Substitutions in a nanobody against a bacterial DsrE/DsrF-like family protein

Target, a bacterial DsrE/DsrF-like family protein: MQILIVLSSPDPEIKWNAVRFGNFLLEKGEEVTIFLNGPAVDLCQGDSDAFPIAAQAKLFGLSEGQLAA

Starting nanobody binder, numbered sequentially along the chain: EVQLVESGGRLVRTGGSLRLSCAASGFISSKTALGWFRQAPGKEREVVAAIMDGVIILWHADFVKGRFTISRDNAKNTVYLQMNSLKPEDTAVYYCAAKLGFLTDLDASDFDYWGQGTQVTVSS

Co-folded model of the target and the binder:
Amino acid sequence: MQILIVLSSPDPEIKWNAVRFGNFLLEKGEEVTIFLNGPAVDLCQGDSDAFPIAAQAKLFGLSEGQLAA
Amino acid sequence: EVQLVESGGRLVRTGGSLRLSCAASGFISSKTALGWFRQAPGKEREVVAAIMDGVIILWHADFVKGRFTISRDNAKNTVYLQMNSLKPEDTAVYYCAAKLGFLTDLDASDFDYWGQGTQVTVSS
């Protein structure tokens, strides 16, 4: 199944949750593309211990998830 | 408590367009996930699209091809599903659903509140 996640928020919590959800779908065997739109194009901005976006984004790429902008 | 009311379902010809509306009321915020599901005769209810603040989740090849668009009017707490280039395969009851908080699955069981549904019928 093909899933497109359009991420348009700069909020680190929203970005972290969106990538984490993408990773969950990849683990279930889905095809996932995350499209980074507008304020979200700098995905890892706001990365922190509370919202580890960079770790999730690395896992997403390793799991054959597709990032587009 | 959340209440959801769908509207806009009707009979249309193949190639036609429809706009479905879901008016949400009650304890709703911009971080409430709102989604559209559909159930064709003899099939399980399946996710069509979901939206929350800053995130749109689309599943199905038809969204990838740009036939359907989801949007939200936060001032009216209303979510819309614009459906273009309709095909007989799109015939279903379309349900609006809500989850308080961020989605953890695309399964119907992940959503807490449901509307009554609106029938979309696409004739050849």
């Amino acid at each position: 199944m093909q899933i497109l996640i359009v991420l348009s928020s700069p909020d680190p919590e929203i970005k972290w949750n969106a990538v984490r959800f993408g990773n969950f779908l990849l683990e279930k065997g889905e095809e996932v593309t995350i499209f980074l739109n507008g304020p979200a194009v700098d995905l890892c901005q706001g990365d922190s211990d509370a919202f580890p976006i960079a770790a999730q984004a690395k896992l997403f790429g390793l799991s054959e998830g597709q990032l587009a902008a | 408590e959340v209440q959801l009311v769908e509207s806009g379902g009707r009979l249309v010809r193949t190639g036609g367009s429809l706009r479905l509306s879901c008016a949400a009321s009650g304890f709703i915020s911009s971080k409430t996930a709102l989604g559209w599901f559909r159930q064709a005769p003899g099939k399980e209810r399946e996710v069509v699209a979901a939206i929350m603040d800053g995130v749109i989740i689309l599943w199905h090849a038809d969204f990838v091809k740009g036939r359907f668009t989801i949007s939200r009017d936060n001032a009216k707490n209303t979510v819309y599903l614009q459906m273009n280039s309709l095909k007989p395969e799109d015939t279903a009851v379309y349900y609006c659903a809500a989850k308080l908080g961020f989605l953890t699955d695309l399964d119907a069981s992940d959503f807490d509140y449901w509307g009554q549904g609106t029938q979309v019928t696409v004739s050849s």

All structures and outcomes here are computed predictions, untested by experiment.

1. The first step changes isoleucine 56 to valine in the binder's CDR2. The predicted grip on the target neither tightens nor loosens. Both residues make a backbone hydrogen bond with target Val6, which probably explains why the shorter side chain is tolerated. The starting design remains the template, the best design so far.

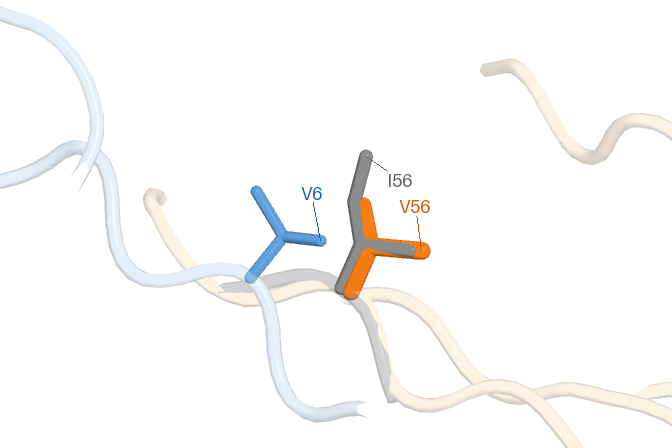
Isoleucine 56 to valine beside target Val6, with the old side chain gray, the new one orange and the target blue. Throughout, dashed lines are the polar contacts of just the one model drawn; the text counts only contacts that most of the models share.

2. This step changes phenylalanine 102 to methionine in CDR3. Modeling suggests that the binder retains its affinity. The ring lies against target Asn17, Ala18 and Phe21, whereas methionine meets target Arg20. Binder Thr104 takes over target Phe24 from binder Asp105, which now rests against target Lys28. These exchanges may balance out, and the template stays.

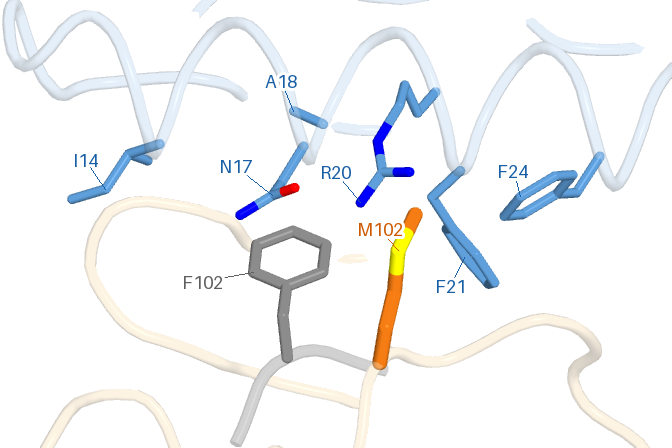
Phenylalanine 102 to methionine, with target Asn17, Ala18, Arg20, Phe21 and Phe24.

3. With leucine 103 to arginine in CDR3, predicted association is disfavored relative to the template. Leucine sits against target Phe21, a natural partner for a hydrophobic side chain. A long, charged replacement may fit poorly there, but the variant cannot be placed reliably, so its contacts are unknown. Leucine stays.

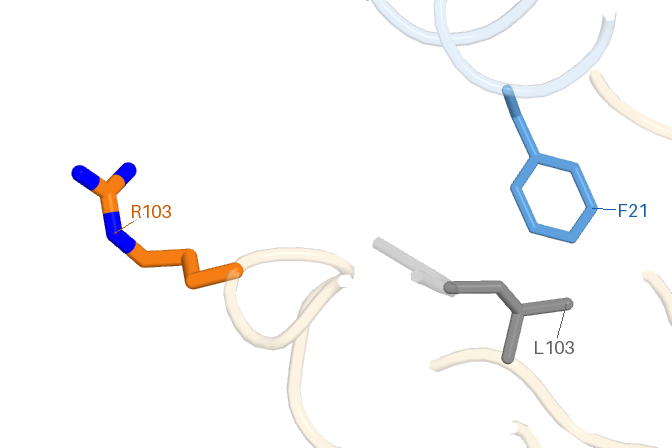
Leucine 103 to arginine beside target Phe21, with the variant overlaid on the earlier pose.

4. Changing leucine 58 to isoleucine in CDR2 leaves the computed grip neither tighter nor looser. The backbone hydrogen bond with target Leu4 survives, while packing against that residue is lost. The backbone bond therefore seems the more important interaction. The template is unchanged.

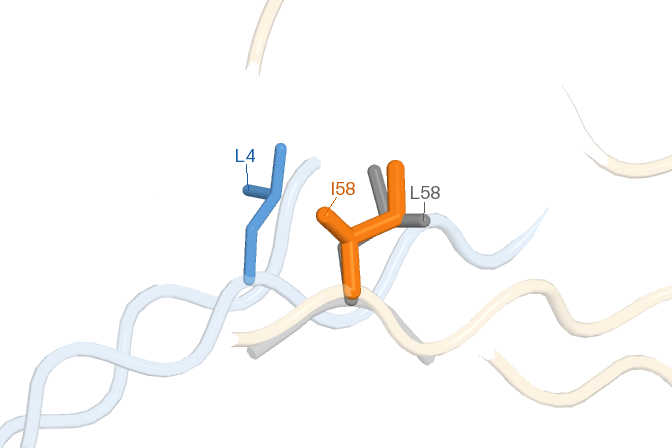
Leucine 58 to isoleucine, with target Leu4.

5. Upon changing alanine 108 to valine in CDR3, modeling suggests that the binder gains affinity. Neither residue touches the target consistently at this stage. Elsewhere, binder His60 gains packing against target Met1, and binder Ala61 gains packing and a backbone hydrogen bond with target Gln2, while binder Leu106 leaves target Ile3. The benefit may thus be indirect, through altered seating of the binder. This variant becomes the template.

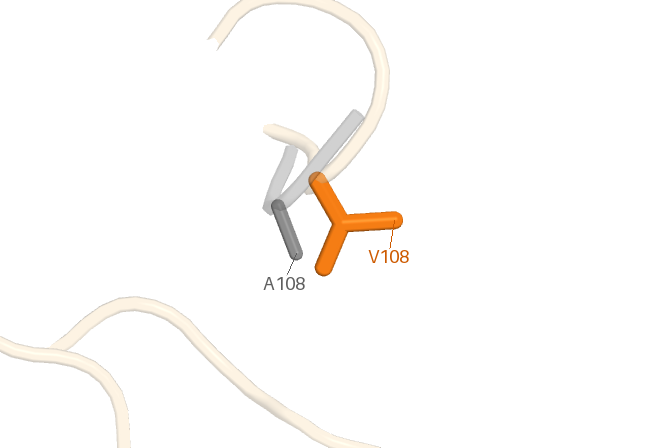
Alanine 108 to valine, with no target residue near enough to draw.

6. For the binder carrying alanine 33 to valine in CDR1, predicted association is favored over the template. Neither side chain has a stable target contact, and binder Asp53 loses its packing against target Ile14, so the contacts do not explain the gain. Val33 joins Val108 in the template.

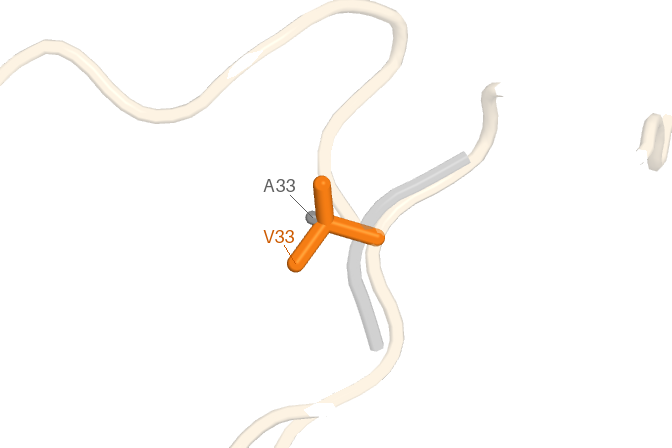
Alanine 33 to valine, with no target residue within drawing range.

7. Next comes leucine 106 to lysine in CDR3. The modeled grip tightens. Leucine rests against target Phe21 and Leu25, while lysine only grazes target Phe21 and Phe24. Meanwhile, binder Thr104 settles against target Asn17 and Arg20. Lysine's preference for water may rearrange the loop in a way that outweighs the lost hydrophobic packing. Lys106 is carried forward.

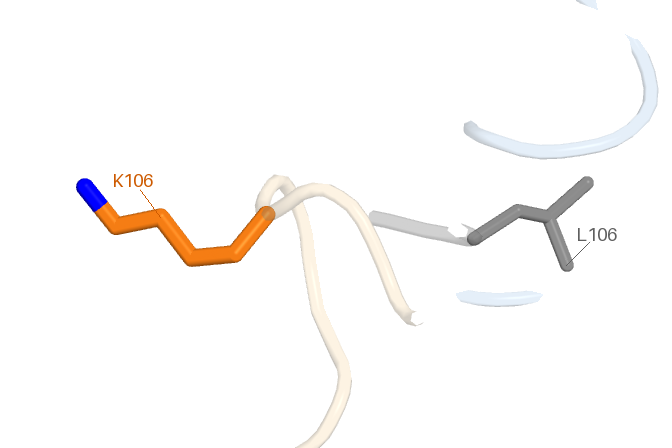
Leucine 106 to lysine, with the old binder overlaid on the new pose and no target residue drawn.

8. This step changes tryptophan 59 to glutamine in CDR2. Modeling suggests a large loss of affinity. In the current template, tryptophan spans target Met1, Ile3 and Phe21; the smaller, polar glutamine keeps only Met1. The binder shifts, gaining contacts through its Val33, Val47 and Met52 but losing others through His60, Asp62 and Leu103. The new arrangement apparently cannot replace the broad ring, and tryptophan stays.

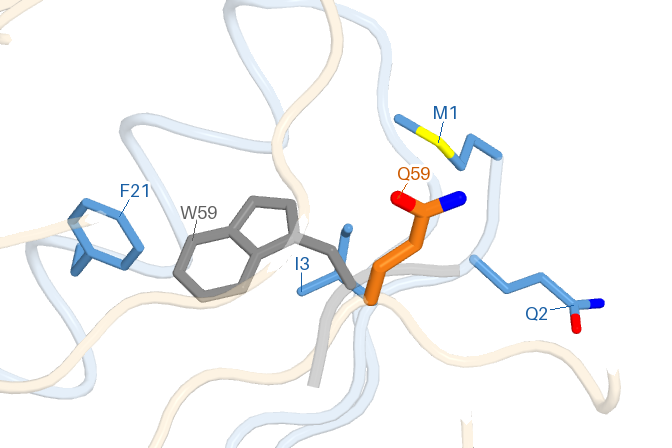
Tryptophan 59 to glutamine, with target Met1, Gln2, Ile3 and Phe21.

9. For the binder carrying tryptophan 59 to valine, predicted association is strongly disfavored. Valine reaches target Met1 but neither Ile3 nor Phe21. Binder His60 moves its packing from target Met1 to Gln2, against which binder Ala61 and Asp62 no longer pack. Hydrophobic character without tryptophan's size seems insufficient. The template stands.

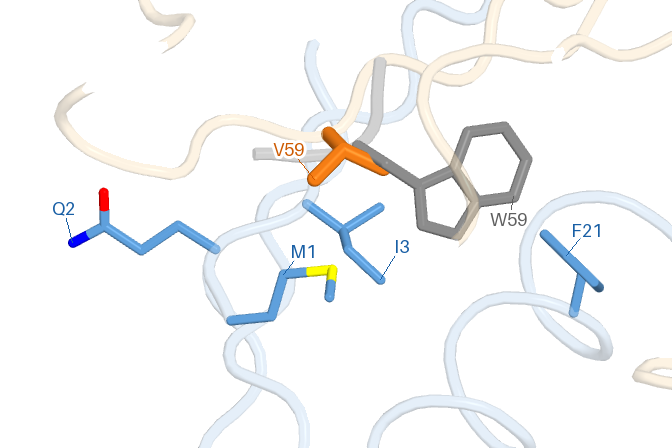
Tryptophan 59 to valine, with target Met1, Gln2, Ile3 and Phe21.

10. With leucine 103 to valine in CDR3, the computed grip loosens sharply. Leucine reaches target Phe21, whereas valine makes no lasting target contact, probably because it is too short. Binder Phe102 now meets that ring, but binder His60 loses its backbone hydrogen bond with target Gln2, and binder Thr104 leaves target Asn17. Leucine is kept.

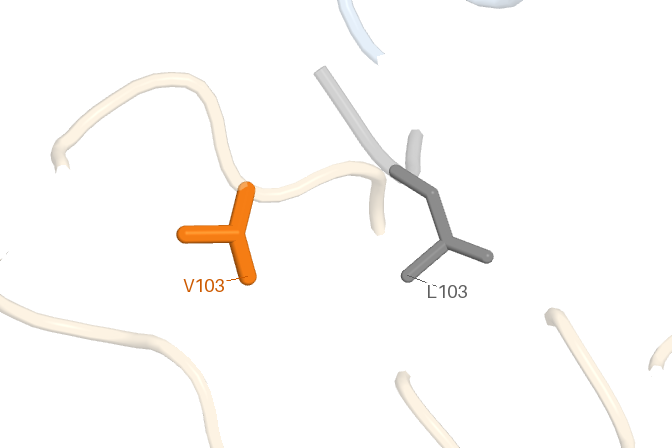
Leucine 103 to valine, with the old binder overlaid on the new pose and no target residue drawn.

11. The substitution of leucine 58 to isoleucine returns, now on the updated template. Modeling suggests that affinity is retained. As in step 4, the backbone hydrogen bond with target Leu4 persists without the packing. Binder Thr104 also loses target Asn17 and Arg20, which cautions against crediting those contacts alone for step 7. The template keeps leucine.

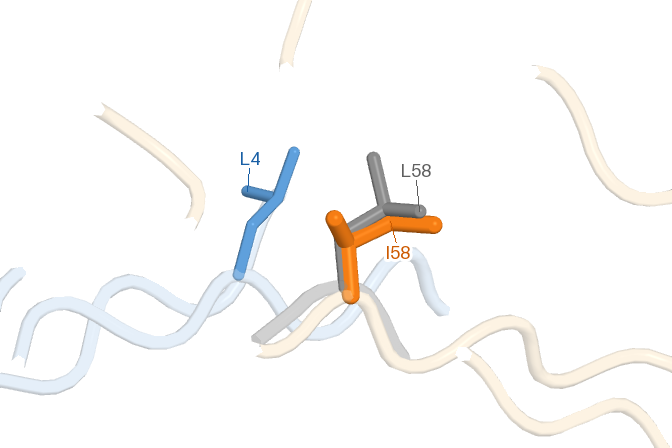
Leucine 58 to isoleucine, beside target Leu4.

12. With isoleucine 57 to valine in CDR2, predicted association is on par with the template. Both side chains nestle against target Ile5 and Phe21. Valine has the same branching and hydrophobic character, so the extra carbon appears dispensable. The substitution is not carried forward.

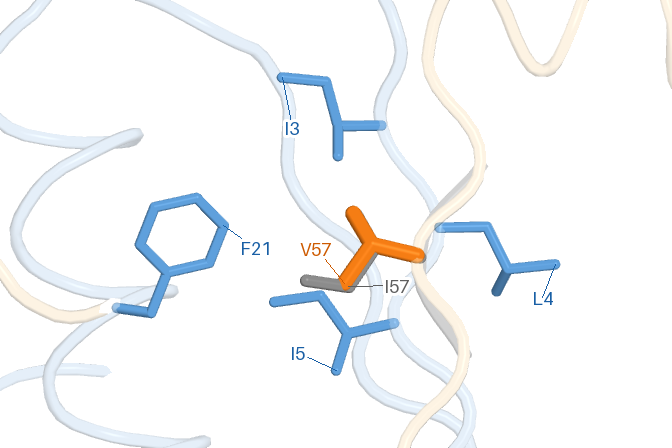
Isoleucine 57 to valine, with target Ile3, Leu4, Ile5 and Phe21.

13. Next comes glycine 54 to leucine in CDR2. The modeled grip loosens. Leucine preserves the backbone hydrogen bond with target Ser8 and adds packing against target Ser8 and Ser9, while binder Thr104 loses target Asn17. A greasy side chain may gain little beside polar serines, or the loop may need glycine's backbone freedom. Glycine stays.

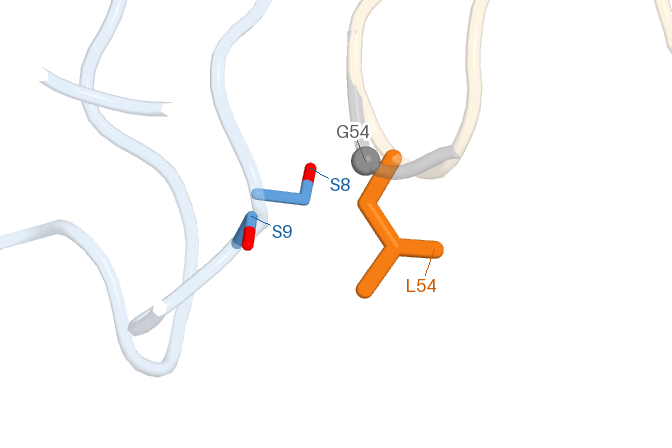
Glycine 54 to leucine, with target Ser8 and Ser9.

14. Upon changing leucine 103 to asparagine, modeling suggests that the binder loses much of its affinity. Asparagine is close to leucine in size but polar, and it holds neither target Phe21 nor any other steady partner. Binder Phe102 picks up that ring, and binder Thr104 hydrogen-bonds to target Arg20 while leaving target Asn17. Binder Ala61 stops packing against target Gln2. Position 103 seems to need hydrophobicity as well as reach, and the template is unchanged.

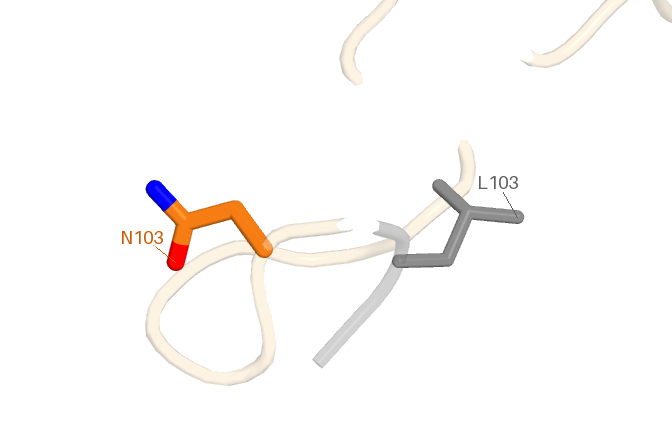
Leucine 103 to asparagine, with the old binder overlaid on the new pose and no target residue drawn.

15. For the binder carrying tryptophan 59 to isoleucine, computed association is heavily disfavored. No dependable placement emerges, so the new contacts cannot be read. Like valine, isoleucine presumably lacks the breadth to cover target Met1, Ile3 and Phe21 together. Tryptophan is retained.

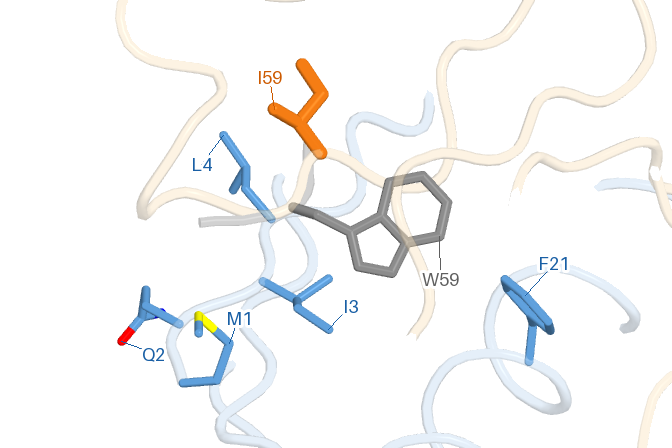
Tryptophan 59 to isoleucine, with target Met1, Gln2, Ile3, Leu4 and Phe21.

16. Changing the binder's tryptophan 59 to aspartate greatly loosens the predicted grip. The variant's position on the target is uncertain. A short, charged side chain would plausibly be a poor match for the nonpolar patch that tryptophan covers, since burying a charge is costly. The template stands.

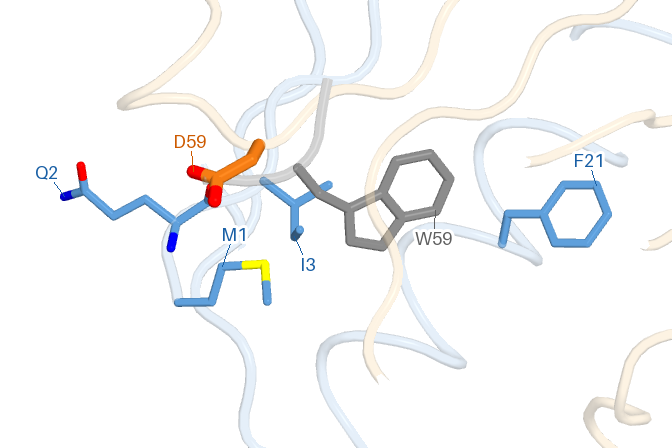
Tryptophan 59 to aspartate, with target Met1, Gln2, Ile3 and Phe21.

17. Upon changing tryptophan 59 to glycine, modeling suggests a steep fall in the binder's affinity. Again the complex has no reliable arrangement. Glycine offers no side chain to target Met1, Ile3 or Phe21, consistent with the idea that every replacement tried here suffers from losing the large ring. Tryptophan stays.

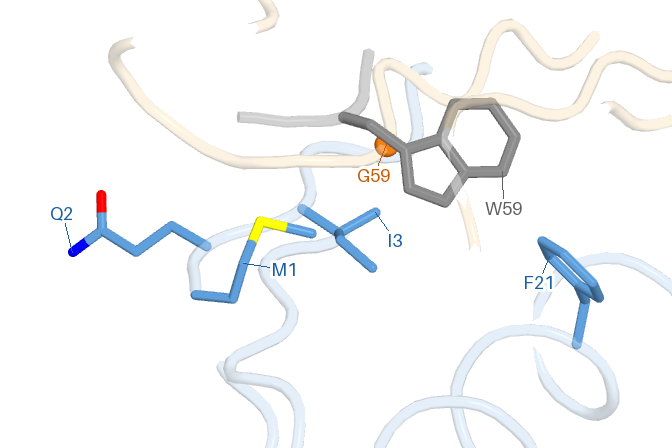
Tryptophan 59 to glycine, with target Met1, Gln2, Ile3 and Phe21.

The best design is the template from step 7, combining alanine 33 to valine, leucine 106 to lysine and alanine 108 to valine. Its predicted binding is far better than that of the starting design, and its interface is modeled with confidence. In this complex, binder Val108 does reach target Phe21, and binder Lys31 forms a salt bridge with target Glu13.

Final design: EVQLVESGGRLVRTGGSLRLSCAASGFISSKTVLGWFRQAPGKEREVVAAIMDGVIILWHADFVKGRFTISRDNAKNTVYLQMNSLKPEDTAVYYCAAKLGFLTDKDVSDFDYWGQGTQVTVSS

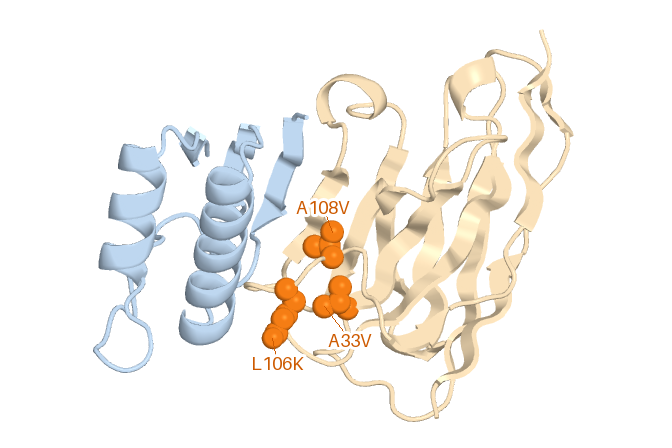
The whole final complex, with the target pale blue, the binder pale orange and side chains that differ from the start as orange spheres.

Against this target, the predictions favor backbone pairing along its first strand and the adjoining loop. Binder Gly54, Ile56 and Leu58 bond to target Ser8, Val6 and Leu4, respectively, and binder His60 and Ala61 to target Gln2. Conservative aliphatic substitutions at binder positions 56 to 58 are tolerated but bring no gain.

The predictions also favor hydrophobic cover around target Phe21: a branched side chain at binder position 57, the broad tryptophan ring at 59, and leucine's nonpolar reach at 103. Binder position 102 accepts methionine as well as phenylalanine in the starting design. Valines at 33 and 108 and lysine at 106 are preferred, perhaps for indirect reasons. The binder changes to avoid are a bulky leucine at 54, a shorter, polar or charged residue at 103, and a small or non-aromatic replacement for Trp59.